The target is a phosphoesterase from Planctomycetota.

Target sequence: MRADTRSGTTRRIHPAGLDDREGNPVLIGVLSDSHGDAQATARAVAALIAHGSEVLLHLGDICGDDVIDELVGHSSRIVFGNCDCNIDVLTQYAIGVGLQVDHPMGVIRVDGRRIAFTHGDNAGLMQQALDDGVDYLLHGHTHTVSDRHVGDTRVLCPGALHRATRYTCALLDPAHDRVRWLEIDTWTPHD

Starting minibinder: SEAENKALRNALKFFRERGIPLTIEDVDQLARGEDPEPFSLEDLPPEDQEQARAILEEYRRRQ

Modelled complex:
């Protein structure tokens, strides 16, 4: 295992993900299905960062560089959805502005918890993650908040930031097996 | 810092809206007064050049 040795606070990095350090849980911000709505995406990111997210996962249907821009400056990983066009071009832009592209499926590890994330439109990938026995399977696509167990895997959808009754994202605390849902329609960063 | 991130995002948006999708490295070069090939600030109309320099200076100041 190789540790990240950048100056300042050193975080031990497992090859597949992030570890909790010194008893502080690593909180993961999960958002999806922006469908080109950069303003809704910005509100979701602001909410997730304000609630302590250290990693942002966007689960696809990004649909534009202006949405990618809203993820810049954070530890952000993305996959693409079925509505994302010109994936090679989007990938080139995302990498150039500092995002990590894990398309079509990413896996990270936090405190021994394995977290797979993919858009959810590919049933084979969803089943592969379940067969691999991940602790969490995060998906978008349905535009519906969901929290279910399939065997020992917790399967979560953060909801959507477009074409949904309420616009939501999720804050995941793998160390404590806790999920918080944030409605971004009613959240403001400076109230 | 979030102020630095916001300034970076503003710079990226400014250029992208004008058809110039820059990388972070490109923006950093511009903030240092270096043109990232093949793009040059002089490719912009003069009024956009003035605005670009103001946006880039704000980014540099926040770094």
């Amino acid at each position: 295992m190789r540790a990240d040795t950048r100056s300042g606070t050193t975080r031990r990095i497992h090859p597949a993900g992030l570890d909790d350090r010194e008893g502080n849980p690593v909180l993961i911000g999960v958002l999806s299905d922006s469908h080109g709505d950069a303003q809704a995406t910005a509100r979701a990111v602001a909410a997730l960062i304000a609630h302590g997210s250290e990693v942002l996962l966007h689960l696809g249907d990004i649909c534009g560089d202006d949405v990618i821009d809203e993820l810049v400056g954070h530890s952000s990983r993305i996959v693409f959805g079925n509505c994302d066009c010109n994936i090679d071009v989007l990938t080139q832009y995302a990498i150039g502005v500092g995002l990590q592209v894990d398309h079509p499926m990413g896996v990270i590890r936090v405190d021994g918890r394995r977290i797979a994330f993919t858009h959810g439109d590919n049933a084979g990938l969803m089943q592969q993650a379940l067969d691999d026995g991940v602790d969490y399977l995060l998906h978008g696509h349905t535009h519906t908040v969901s929290d279910r167990h399939v065997g020992d895997t917790r399967v979560l959808c953060p909801g959507a930031l477009h074409r949904a009754t309420r616009y939501t994202c999720a804050l995941l605390d793998p160390a404590h097996d806790r999920v918080r849902w944030l409605e971004i329609d009613t959240w403001t960063p400076h109230d | 810092s979030e102020a630095e991130n916001k300034a970076l995002r503003n710079a990226l948006k400014f250029f992208r809206e004008r058809g110039i999708p820059l990388t972070i490295e490109d923006v950093d070069q511009l903030a240092r007064g270096e043109d990232p090939e093949p793009f040059s600030l002089e490719d912009l109309p003069p009024e956009d050049q003035e605005q670009a320099r103001a946006i880039l200076e704000e980014y540099r100041r926040r770094q």

All structures and binding effects described here were computed, and none has been tested by experiment.

The first mutant combined L12Q and R16F in the binder's first helix. Leu12 had packed against the target's Val72 and Val97, while Arg16 lay against Asp65, Asp66 and Tyr93 and formed a salt bridge with Asp69. The pair was predicted to weaken binding. No reliable bound pose emerged, perhaps because a hydrophobic contact and a charge pair were removed together.

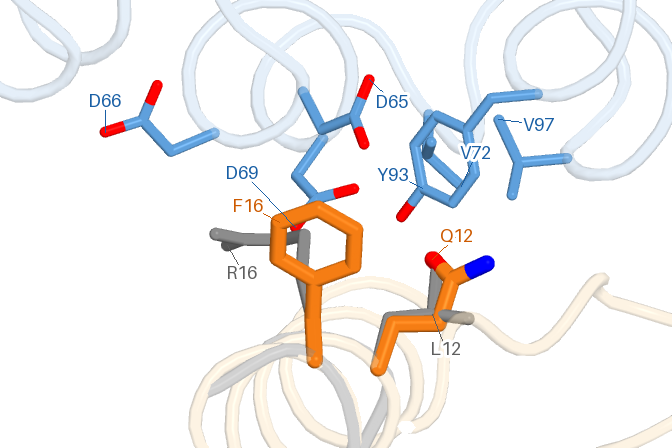
L12Q and R16F on the earlier pose near Val72, Val97 and Asp69, with old side chains gray, new ones orange and target residues blue. Each close-up shows one of several predicted models, with close polar atoms joined by dashes; only those that persist from model to model count as bonds in the text.

L12K changed only the leucine touching the target's two valines. This mutant was expected to be a weaker binder. It could not be placed with confidence, and a charged amine probably suits that nonpolar patch poorly.

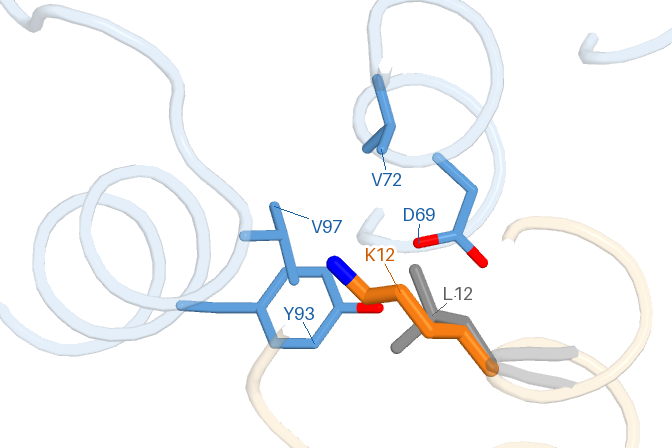
L12K overlaid on the earlier pose, near the target's Val72 and Val97.

R16L put leucine in place of the arginine paired with the target's Asp69. The prediction was weaker binding, with no dependable pose. Leucine can pack, but it offers no positive charge to a cluster of aspartates.

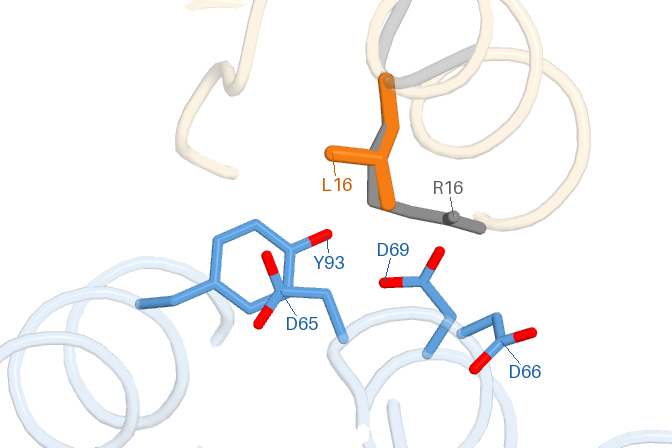
R16L on the earlier pose, beside the target's Asp65, Asp66 and Asp69.

R16Q replaced the same salt-bridging arginine with polar, neutral glutamine. It too was predicted to weaken binding. The pose was again uncertain, suggesting that hydrogen-bonding ability could not substitute for arginine's charge and reach.

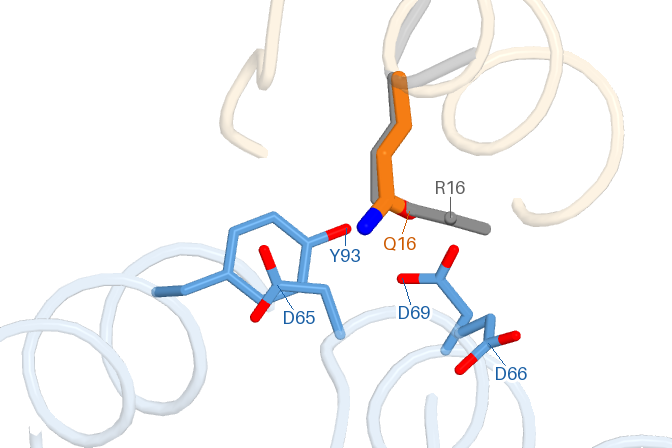
R16Q on the earlier pose, with the target's Asp65, Asp66, Asp69 and Tyr93.

In the binder's second helix, I24L altered a residue that packed on the target's Val97 and made a backbone-to-backbone hydrogen bond with Gly96. It was predicted to strengthen binding greatly and became the running best. Leu24 kept the same contacts, so they do not explain the gain. Leucine branches farther from the backbone, which may have suited the helix or the surface better.

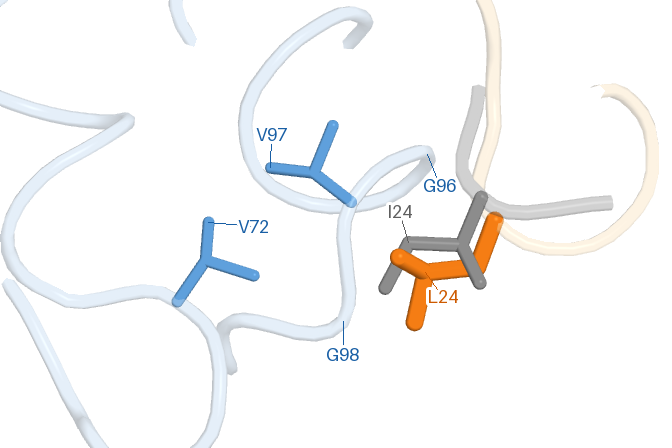
I24L near the target's Gly96, Val97 and Gly98.

On that background came K6E and L12I, both in the first helix. Lys6 had no steady target contact, and Leu12 sat against the target's Val72 and Val97. The mutant was expected to be a much stronger binder, and both mutations were carried forward. Glu6 stayed off the interface and Ile12 retained both valines. Nearby, the binder's Arg9 gained a hydrogen bond to the target's His74, while its Lys13 now packed on Asp69 and formed a salt bridge with Glu70. The helix may have settled more favorably, though neither mutation can be credited alone.

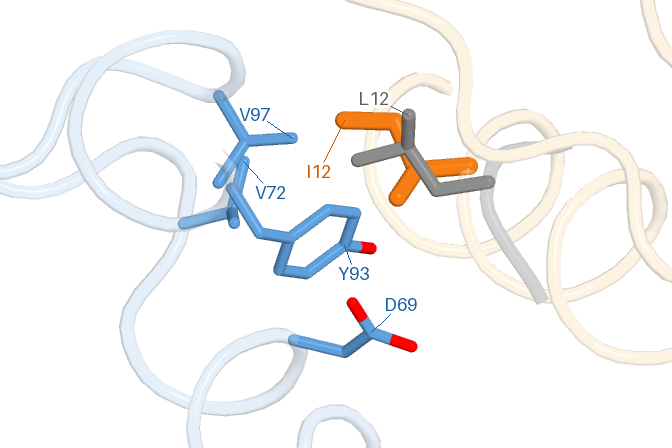
L12I among the target's Asp69, Val72, Tyr93 and Val97.

R9E, I12A and K13V then changed that helix face together. Arg9 had packed on the target's Glu70 and Val72 and hydrogen-bonded to His74 and the Val72 backbone. Ile12 had covered the valines, and Lys13 had paired with Glu70. Binding was predicted to weaken sharply. No convincing pose remained, plausibly because the mutant shrank a hydrophobic contact and brought negative charge to an acidic surface while removing positive charge.

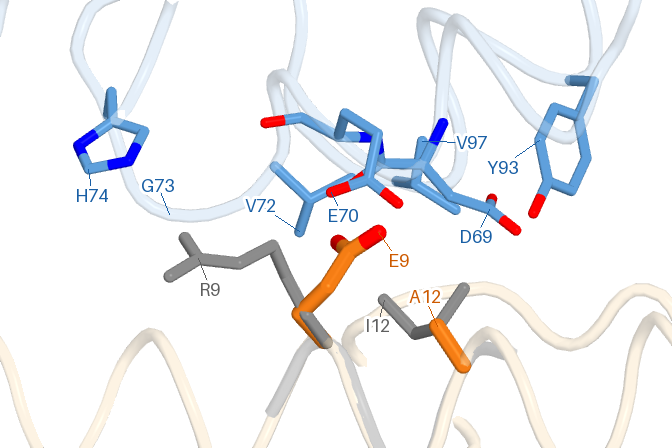
R9E and I12A on the earlier pose, near the target's Glu70, Val72, His74 and Val97.

R9F, by itself, exchanged the arginine bonded to the target's Val72 and His74 for an aromatic ring. The result was expected to be a far weaker binder, and its placement was uncertain. Phenylalanine's side chain cannot donate hydrogen bonds, so bulk alone was apparently insufficient.

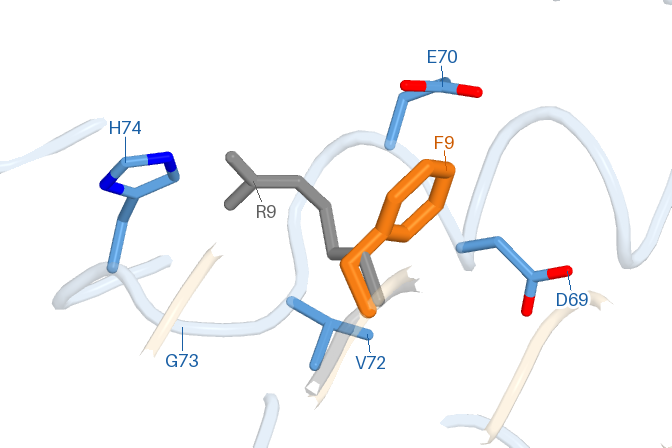
R9F on the earlier pose, beside the target's Glu70, Val72 and His74.

E2V and R16H came next. Near the binder's N-terminus, Glu2 had touched the target's Ile49, and Arg16 still held its salt bridge with Asp69. Together they were predicted to weaken binding substantially, leaving no trustworthy pose. Histidine is shorter than arginine and mostly neutral, which fits the earlier losses at position 16, although E2V may have contributed.

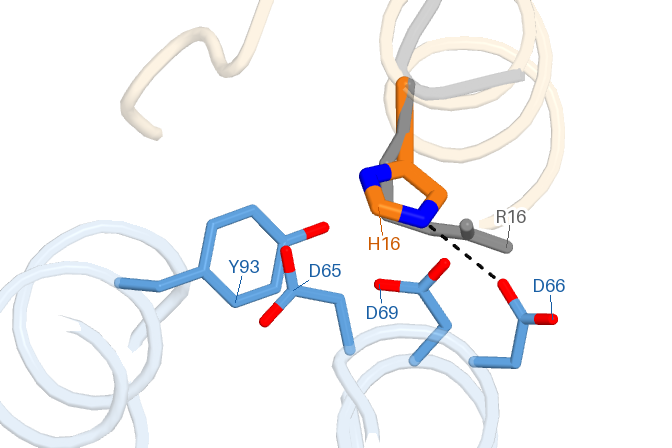
R16H with the target's Asp65, Asp66, Asp69 and Tyr93.

Another mutant joined K13R with L24M. Lys13 had contacted the target's Asp69 and Glu70, and in the running best Leu24 reached Gly98 as well as Gly96 and Val97. Weaker binding was predicted. Arg13 preserved the lysine's contacts, whereas Met24 kept Gly96 and Val97 but lost Gly98. Flexible methionine may have fitted less snugly, but its effect was not isolated.

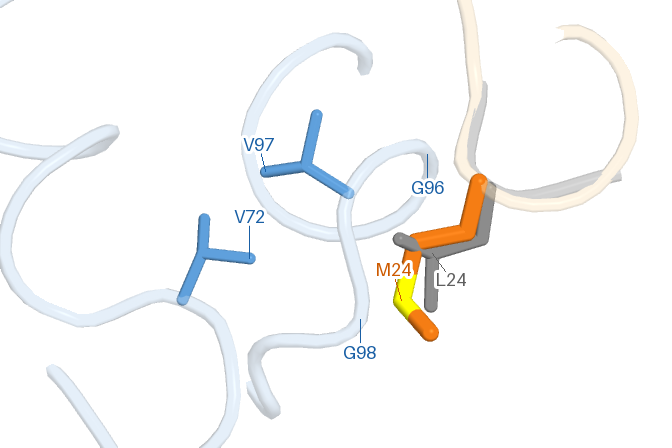
L24M near the target's Gly96, Val97 and Gly98.

F39V changed a binder loop residue that had no steady contact with the target. Predicted binding stayed about the same, and the running best was retained. Val39 made no lasting contact either, consistent with a position outside the interface.

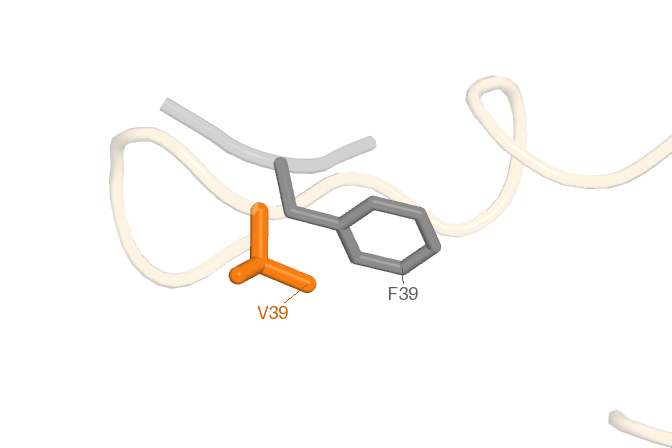
F39V, with no target residue close enough to be drawn.

K13R and F39V were then combined with R62L in the binder's third helix. Of the old residues, only Lys13 had steadily touched the target, at Asp69 and Glu70. This mutant was expected to be a stronger binder and became the running best, with all three mutations. Arg13 kept the packing and the salt bridge, while Val39 and Leu62 remained off the interface. Arginine's broad charged group might suit the acids better, but the contacts neither explain the gain nor identify its source.

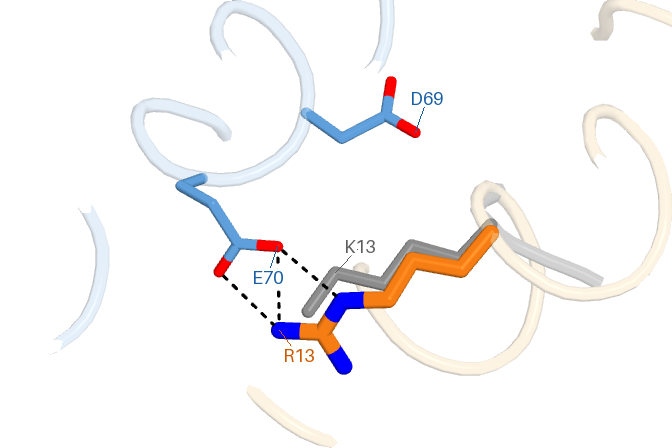
K13R beside the target's Asp69 and Glu70.

R16Y, P21Y and L24S spanned the first helix, the following loop and the second helix. Arg16 had faced the target's aspartates, Pro21 had rested on Tyr93, and Leu24 had packed on Val97 and Gly98. The combination was predicted to weaken binding severely. No credible pose was found, and the missing charge, a looser loop or reduced hydrophobic packing could each have mattered.

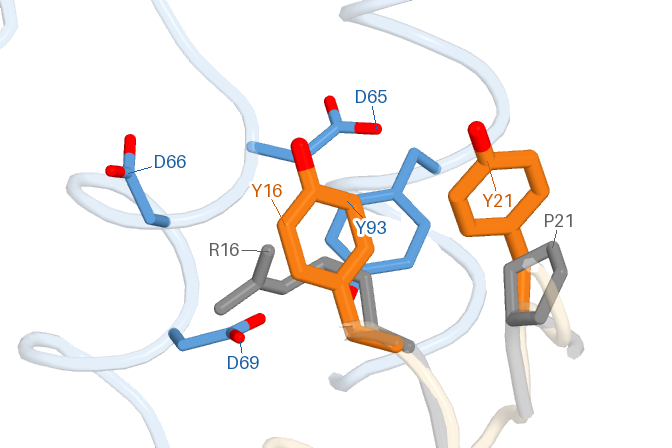
R16Y and P21Y on the earlier pose, near the target's Asp65, Asp66, Asp69 and Tyr93.

L22F enlarged a binder loop residue that only grazed the target's Tyr93 and Val97, while L24I restored isoleucine where leucine had met Gly96, Val97 and Gly98. The mutant was expected to be a weaker binder. Phe22 packed on Tyr93 and Val97, but Ile24 did not reach Gly98. The binder's Ile12 also traded Val72 for Asp69, and its Pro21 lost Tyr93. The ring may have displaced its neighbors, and isoleucine had already been less favorable at position 24.

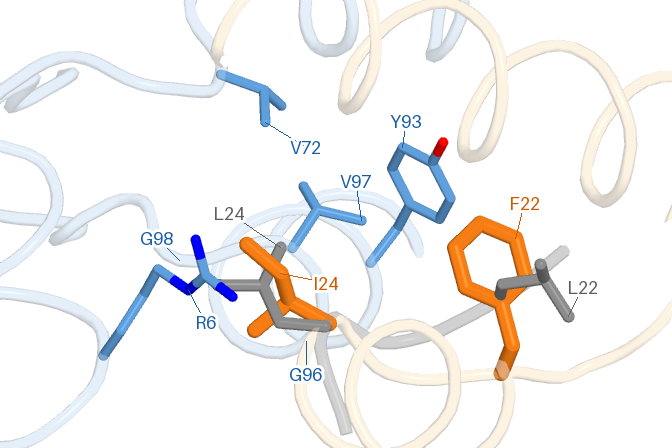
L22F and L24I near the target's Tyr93, Gly96, Val97 and Gly98.

R13D reversed the charge of the residue that packed on the target's Asp69 and paired with Glu70. It was predicted to weaken binding greatly. The pose became unreliable, most likely because repulsion between acids replaced a salt bridge.

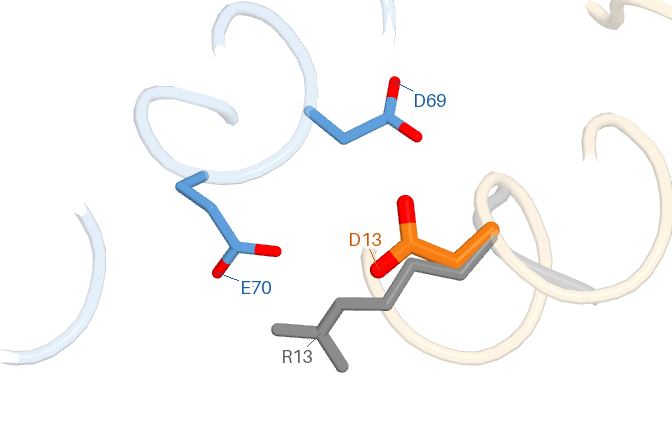
R13D on the earlier pose, facing the target's Asp69 and Glu70.

N5F, R9H and I12A all fell in the first helix. Asn5 had packed on the target's Gly73 and hydrogen-bonded to its backbone, Arg9 had bonded to Val72 and His74, and Ile12 had covered Val72 and Val97. Much weaker binding was expected, and no firm pose was obtained. Lost hydrogen bonds and a smaller hydrophobic side chain were plausible causes that could not be separated.

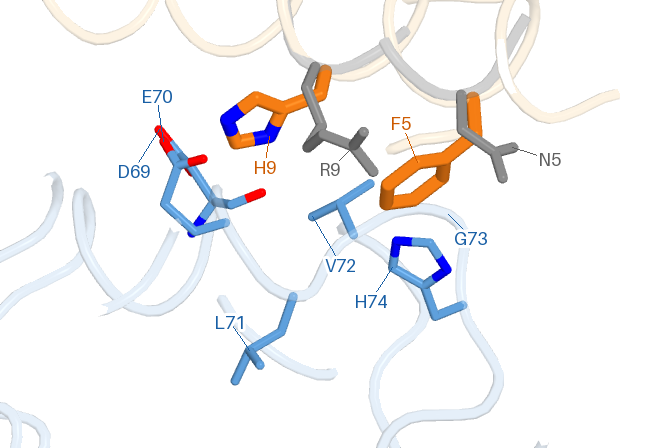
N5F and R9H on the earlier pose, near the target's Val72, Gly73 and His74.

The best design overall carried K6E, L12I, K13R, I24L, F39V and R62L. It was expected to be a much stronger binder than the starting design, and its interface was modeled with confidence.

Final sequence: SEAENEALRNAIRFFRERGIPLTLEDVDQLARGEDPEPVSLEDLPPEDQEQARAILEEYRRLQ

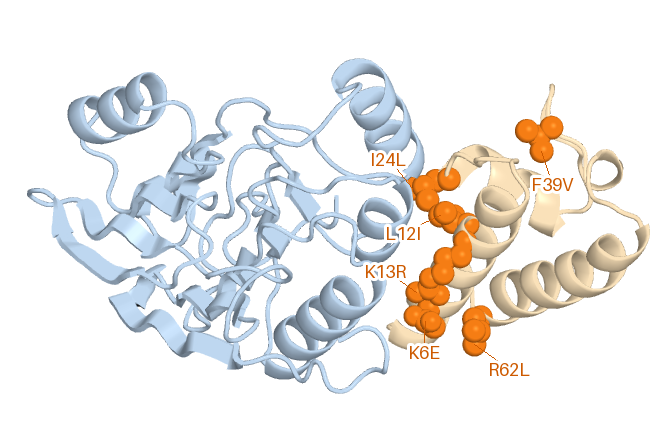
The final complex, with the target pale blue, the binder pale orange and side chains that differ from the start as orange spheres.

For this target, the predictions favor positive charge along the acidic helix and aliphatic packing beside it. On the binder, that means Arg16 against the target's Asp65, Asp66 and Asp69, arginine or lysine at position 13 for Glu70, and Arg9 to hydrogen-bond with His74 and the Val72 backbone. They also favor isoleucine or leucine at position 12 against the target's Val72 and Val97, and leucine at position 24 against Val97 and Gly98, with its backbone bonded to Gly96.

The binder's Asn5, Leu8, Pro21 and Thr23 completed the modeled interface at the target's Gly73, Val72, Tyr93 and Gly96, respectively, though none was varied alone. The predictions argue against neutral replacements for Arg9 or Arg16, acids facing the target's acids, and polar or very small side chains at position 12. They also caution against adding bulk for a new contact if established ones are lost in return.